# Molecular recognition of RepC by an antibody Fv

The target is the replication initiation protein RepC from Rhizobium.

Target sequence: SLNAGDLGTACPDAMEFIGDVRSDRDLIMGVSRMRGAFGVSASGWEEATREIGALCASATLVYVVQMQTRPAPGSDPIKNAGGYFRAMVRLIKAGQVDLPREIFKMKTVHL

Starting Fv, with VH and VL each numbered sequentially: VH: QVQLVQSGAEVKKPGASVKVSCKASGYNFTDGAIVWVRQAPGQGLEWMGDLYLYVNVTFYSENFKGRVTMTRDTSTSTVYMELSSLRSEDTAVYYCARILRRSRIFDHWGQGTLVTVSS VL: DIQMTQSPSSLSASVGDRVTITCQASQDIYNKLSWYQQKPGKAPKLLIYYADNLEDGVPSRFSGSGSGQDYTLTISSLQPEDFATYYCLQTQYIPRTFGQGTKLEIK

Folding the sequences together gives this model.
Amino acid sequence: SLNAGDLGTACPDAMEFIGDVRSDRDLIMGVSRMRGAFGVSASGWEEATREIGALCASATLVYVVQMQTRPAPGSDPIKNAGGYFRAMVRLIKAGQVDLPREIFKMKTVHL
Amino acid sequence: QVQLVQSGAEVKKPGASVKVSCKASGYNFTDGAIVWVRQAPGQGLEWMGDLYLYVNVTFYSENFKGRVTMTRDTSTSTVYMELSSLRSEDTAVYYCARILRRSRIFDHWGQGTLVTVSS
Amino acid sequence: DIQMTQSPSSLSASVGDRVTITCQASQDIYNKLSWYQQKPGKAPKLLIYYADNLEDGVPSRFSGSGSGQDYTLTISSLQPEDFATYYCLQTQYIPRTFGQGTKLEIK
């Protein structure tokens, strides 16, 4: 399952933009403040939170931002974070991406 | 050994633009961010924005509403802050400062650039 | 946006005095609080980071403390070169926000 601690460990570069998080509320609030800078519109954010929930949408954007700043080995750099975010939300909703598993992989890469 | 050297003082008329440079040396230029902070005469410090050099992202203060553009030239280890549609209220000393990656500390500052806007 | 309120706005003190300046954040900033010293005509200089860490080269008479929303800068024995304006800065959140400053003057 998703939690703020695992995100902080897996996505340390993204934390610079959202701040330290000690709760799910901190995470959601931090992401909502920075989403626009990464090409996620207010309406796009609202749709994502409706489709996969606020916590999962927040974790998705954190993951995308971390991949943009320090890609996992063998991955291409992300050029358009907003577009990638929207694609990830669709894949998560469709059950084609297991976000907790992807975050766990990132955690081991950065350790 | 870390240095941030800024361009010289500028005098501008209302409605013009100014572009201030900040040349970094003594560290890995792309490993962090450059922040811009201004200070009007007799006033406090005001955050203008953060330019992150290891990712293509910039955060701007809403107080400037699109009048500020921050850019980089990696080949010369230089960042620029351009402020357009200048007003007399923009008269200030403009500082750049370094933020090392993940630190969120403004640990080294440029010497400041006085921009005077007068008719 | 996070409001940072410094107290006092100005302070007169004598060489040798213990000086305390406070900074209050409008919400928890998780110790992401720095203190800066600025002398007339000069750029700000970092003194304290993450609430209580002394920057290299800063005299040990400077110390920081606090957590949550309430932070304090202390100068244990004021020296002539300490007359300056002091600013706190929170960097937990964007936008980054400074306190309004505390001007420290000789009595």

Every structure and effect on binding described here comes from computation, not experiment.

## The VL loops around target Asp20

The first design has glycine in place of VH Arg102 and phenylalanine in place of VL Tyr30, and its predicted affinity is about unchanged. Glycine gives up a salt bridge to target Asp13 and contact with Pro12, but keeps the backbone hydrogen bond to Glu16 and removes a positive charge near Arg70. Phenylalanine still lies against target Asp20 and Arg22, without the hydrogen bond to Asp26. These losses may be minor or offset. The starting Fv remains the template, the best design so far.

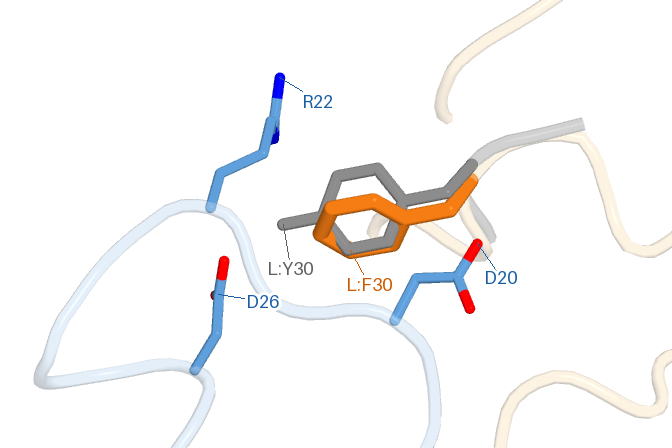
Phenylalanine in place of VL Tyr30 beside target Asp20, Arg22 and Asp26, with the old side chain gray, the new one orange and target residues blue. These views use one predicted model apiece and draw its polar contacts as dashes; the text goes by what most predictions agree on, which may be fewer bonds.

Versus the template, a design with arginine in place of VL Tyr30 is predicted to be the weaker binder. Arginine forms a salt bridge with target Asp26 but brings its charge close to Arg22, while VH Arg104 loses its salt bridge to target Asp20. This patch of mixed charge may suit a neutral ring better, and tyrosine stays.

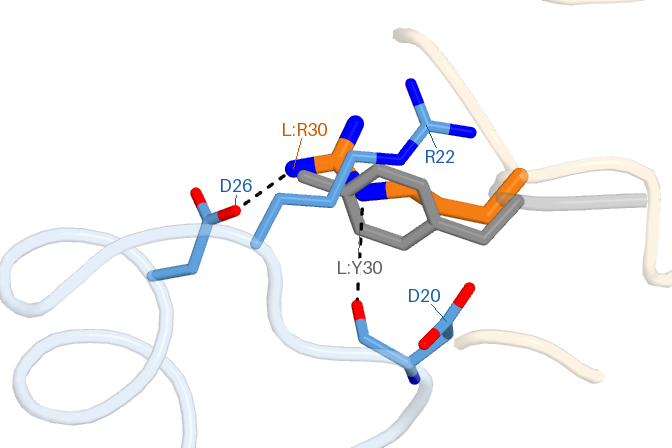
Arginine in place of VL Tyr30, with target Asp20, Arg22 and Asp26.

Incorporating histidine in place of VL Gln92 is expected to reduce affinity. Glutamine rests against target Gly19 and Asp20 and hydrogen-bonds to the Asp20 backbone, whereas histidine only grazes Asp20. The rigid ring probably cannot reach where the flexible amide does, and glutamine is retained.

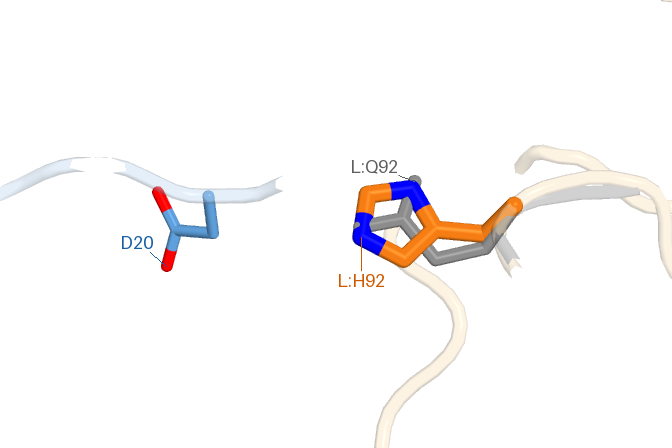
Histidine in place of VL Gln92 near target Asp20, with the old binder laid onto the new pose.

## The CDR3 loops at target Asp13, Glu16 and Phe17

For tyrosines in place of both VH Arg101 and VH Arg102, the computation gives far weaker binding. In the template, both CDR-H3 arginines form salt bridges with target Asp13. The variant cannot be placed reliably on the target, so its contacts are unknown. Lost charge pairing and added bulk are both plausible causes, and neither mutation is kept.

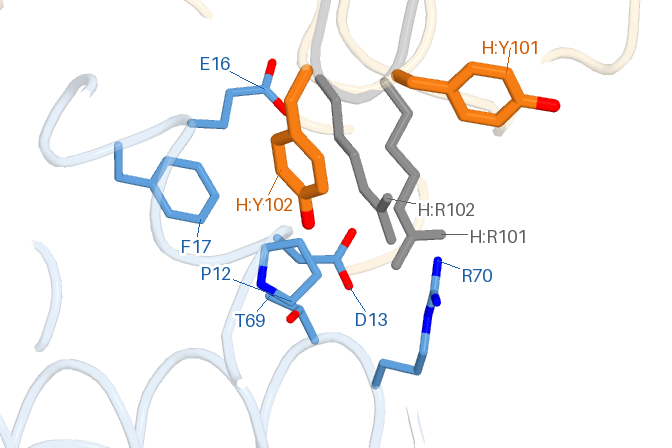
Tyrosines in place of VH Arg101 and Arg102, laid onto the template's pose near target Pro12, Asp13, Glu16 and Arg70.

With lysine in place of VH Ile99 and phenylalanine in place of VL Ile94, the predicted verdict is a gain. Both isoleucines only skim the target. Lysine now forms a salt bridge with target Glu16, and phenylalanine packs against target Phe17. VH Arg104 also shifts, trading its salt bridge with target Asp20 for hydrogen bonds to the backbone of Met15 and Glu16. Each new side chain matches its partner's chemistry, though their contributions cannot be separated. Both enter the template.

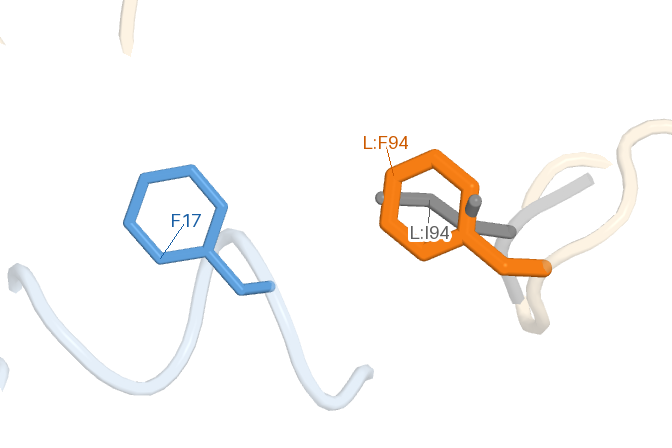
Phenylalanine in place of VL Ile94, with target Phe17.

## CDR-H2 and the hydrophobic patch

Carrying methionine in place of VH Phe59 and leucine in place of VL Phe94, the Fv is impaired in predicted binding relative to the new template. Methionine keeps contact with target Phe17 and Ala37 but exchanges Met34 for Phe38, and leucine scarcely reaches Phe17. Removing two aromatic rings probably loosens the packing around that target residue. Both phenylalanines stay.

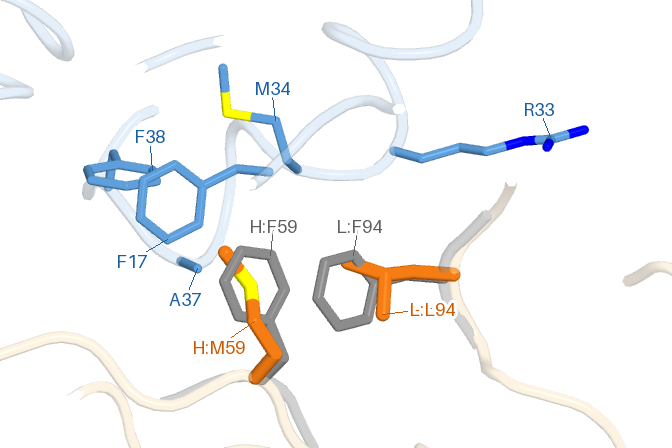
Methionine in place of VH Phe59 and leucine in place of VL Phe94, with target Phe17, Arg33, Met34, Ala37 and Phe38.

With isoleucine in place of VH Val55, modelled affinity improves. The template's valine touches target Gln68 and Thr69, while isoleucine touches Thr69, Phe17 and Phe38. One extra carbon seems to cover more of the nonpolar surface, even though VH Tyr54 loses its contact with target Phe17. This design becomes the template.

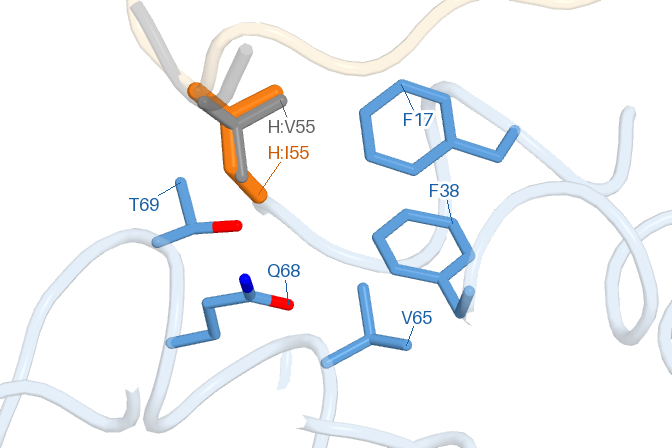
Isoleucine in place of VH Val55, with target Phe17, Phe38, Gln68 and Thr69.

## CDR-H3 along the target backbone

Against this template, a design with methionines in place of VH Arg102 and VH Arg104 is predicted to bind about equally well. VH Met102 loses the salt bridge to target Asp13, but lies against Met15 and Glu16 and preserves the backbone hydrogen bond. VH Met104 gives up arginine's bonds to the target backbone. New hydrogen bonds, from VH Tyr54 to target Glu16 and from the VL Phe94 backbone to target Arg33, may compensate. The template stands.

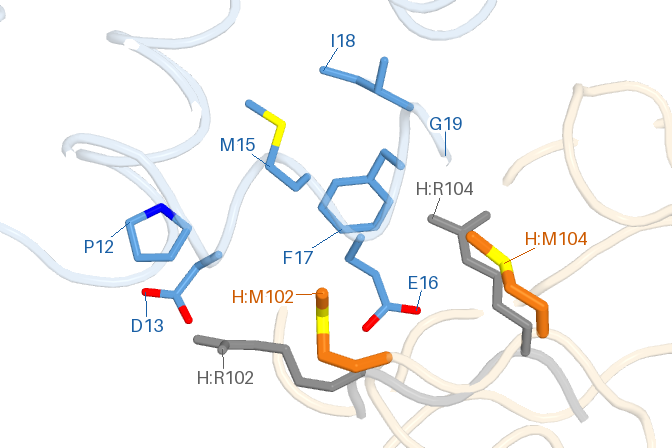
Methionines in place of VH Arg102 and Arg104, with target Asp13, Met15, Glu16 and Gly19.

Introducing aspartate in place of VH Arg102 is not expected to alter affinity appreciably. The reversal removes the salt bridge to target Asp13 and sets a negative charge near Glu16, but also ends the like-charge pairing with Arg70. The backbone hydrogen bond survives, and VH Tyr52 gains a bond to target Glu16. VH position 102 thus appears to depend little on its charge. The mutation is not adopted.

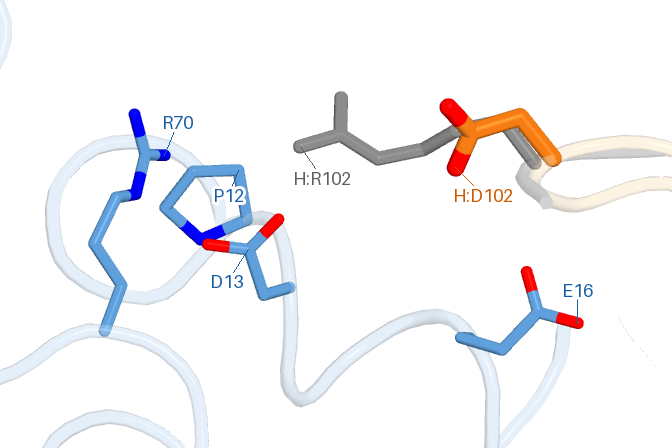
Aspartate in place of VH Arg102, with target Pro12, Asp13, Glu16 and Arg70.

## The helical surface from target Asp26 to Phe38

Computation for proline in place of VH Val57 and isoleucine in place of VH Leu100 indicates weaker binding. Valine sits against target Ala37 and Phe38, and proline against Phe17 and Phe38. At VH position 100, either side chain only brushes target Glu16. Proline may constrain CDR-H2 unfavorably, but the contacts do not settle the cause. Both mutations are dropped.

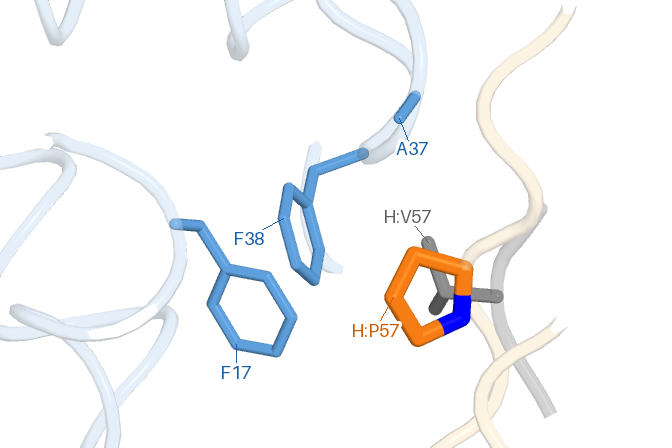
Proline in place of VH Val57, with target Phe17, Ala37 and Phe38.

For phenylalanine in place of VL Tyr93 and leucine in place of VL Phe94, the computed verdict is neutral. VL position 93 loses most of its contact with target Arg33. Leucine no longer packs against target Phe17, although its backbone bonds to Arg33. Its tolerance here suggests that losing VH Phe59 matters in the earlier leucine design, though no variant isolates that change. The template is unchanged.

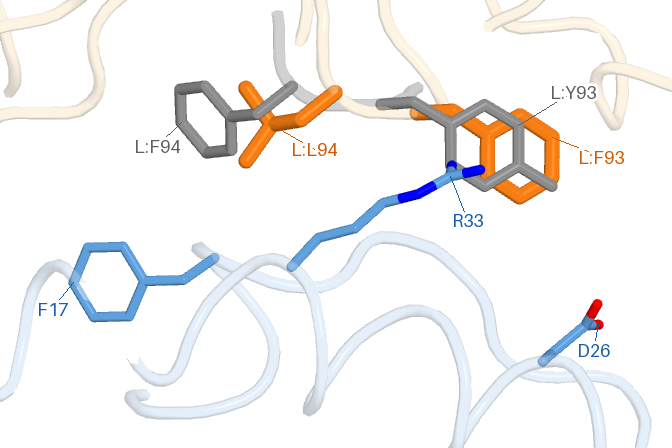
Phenylalanine in place of VL Tyr93 and leucine in place of VL Phe94, with target Phe17, Asp26 and Arg33.

Carrying tryptophan in place of VL Tyr93, the Fv is improved in predicted binding over the template. Where tyrosine leans on target Arg33, the larger indole spreads across Asp26, Met29 and Gly30, probably helped by glycine's lack of a side chain. VL Gln27 also meets target Met29, and the VL Phe94 backbone bonds to target Arg33, while VH Ile55 loses contact with target Phe38. Tryptophan is carried forward.

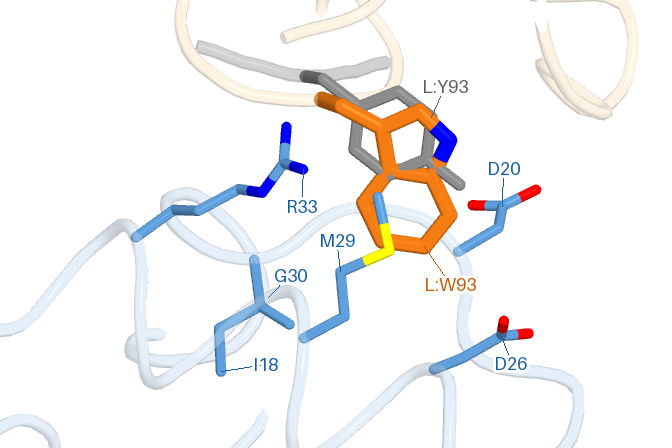
Tryptophan in place of VL Tyr93, with target Asp26, Met29, Gly30 and Arg33.

## Side chains of CDR-H3 and CDR-H2

With alanine in place of VH Asp107, predicted affinity is essentially unchanged. Neither residue makes a lasting contact with the target, which probably explains the indifference. Aspartate stays.

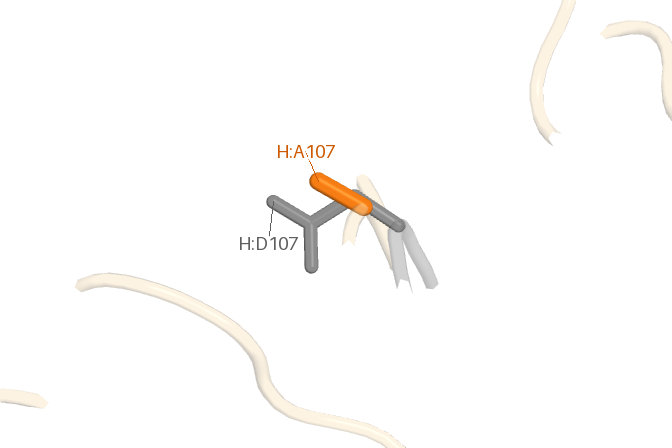
Alanine in place of VH Asp107, with no target residue close enough to draw.

Compared with the template, a design with isoleucine in place of VH Ser103 is modelled as a similarly good binder. Serine only grazes target Glu16, and isoleucine finds no steady partner, although VH Arg104 gains contact with target Gly19. The added nonpolar bulk apparently has nothing to cover and is not kept.

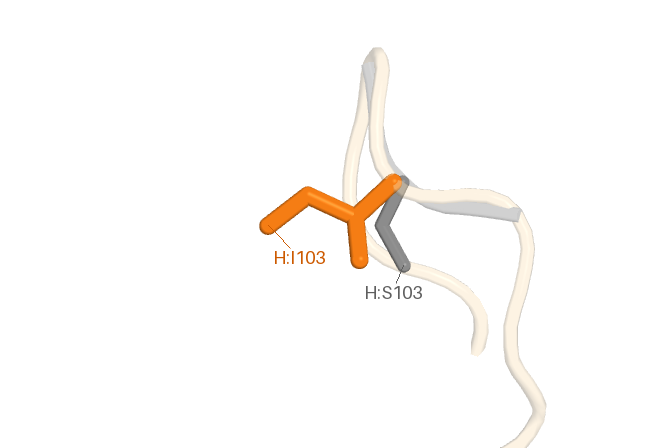
Isoleucine in place of VH Ser103, with no target residue near enough to show.

Incorporating alanine in place of VH Val57 is expected to leave affinity much the same. Alanine keeps contact with target Phe38 and loses Ala37. Proline also loses Ala37, so that loss alone is unlikely to explain the proline design's result. Valine remains.

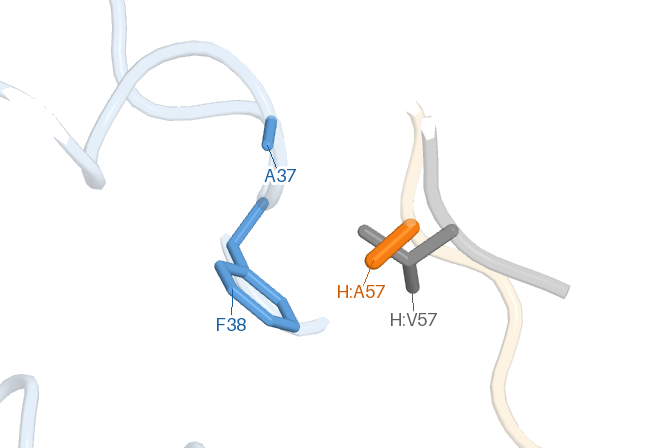
Alanine in place of VH Val57, with target Ala37 and Phe38.

## The whole interface

The best design carries VH Ile55, VH Lys99, VL Trp93 and VL Phe94. It is predicted to bind far better than the starting Fv, with a confidently modelled interface.

Final sequence: VH: QVQLVQSGAEVKKPGASVKVSCKASGYNFTDGAIVWVRQAPGQGLEWMGDLYLYINVTFYSENFKGRVTMTRDTSTSTVYMELSSLRSEDTAVYYCARKLRRSRIFDHWGQGTLVTVSS VL: DIQMTQSPSSLSASVGDRVTITCQASQDIYNKLSWYQQKPGKAPKLLIYYADNLEDGVPSRFSGSGSGQDYTLTISSLQPEDFATYYCLQTQWFPRTFGQGTKLEIK

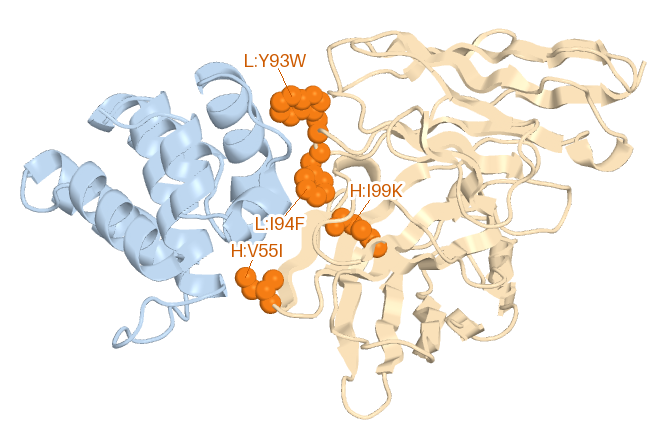
The final complex, with the target pale blue, the binder pale orange and side chains that differ from the start as orange spheres.

The predictions favor positive charge opposite RepC's acidic residues: VH Lys99 at target Glu16, VH Arg101 at Asp13 and the unvaried VL Lys32 at Asp20. They favor nonpolar side chains on and around target Phe17, Met34, Ala37 and Phe38, supplied by VH Ile55, Val57 and Phe59 and by VL Phe94. They also favor a broad indole at VL 93, a glutamine amide at VL 92 and a neutral aromatic ring at VL 30.

VH positions 102, 103 and 107 tolerate some change, and VH 57 accepts alanine. The mutations to avoid are arginine at VL 30 and histidine at VL 92, along with three pairs tested only together: tyrosines at VH 101 and 102, methionine at VH 59 with leucine at VL 94, and proline at VH 57 with isoleucine at VH 100.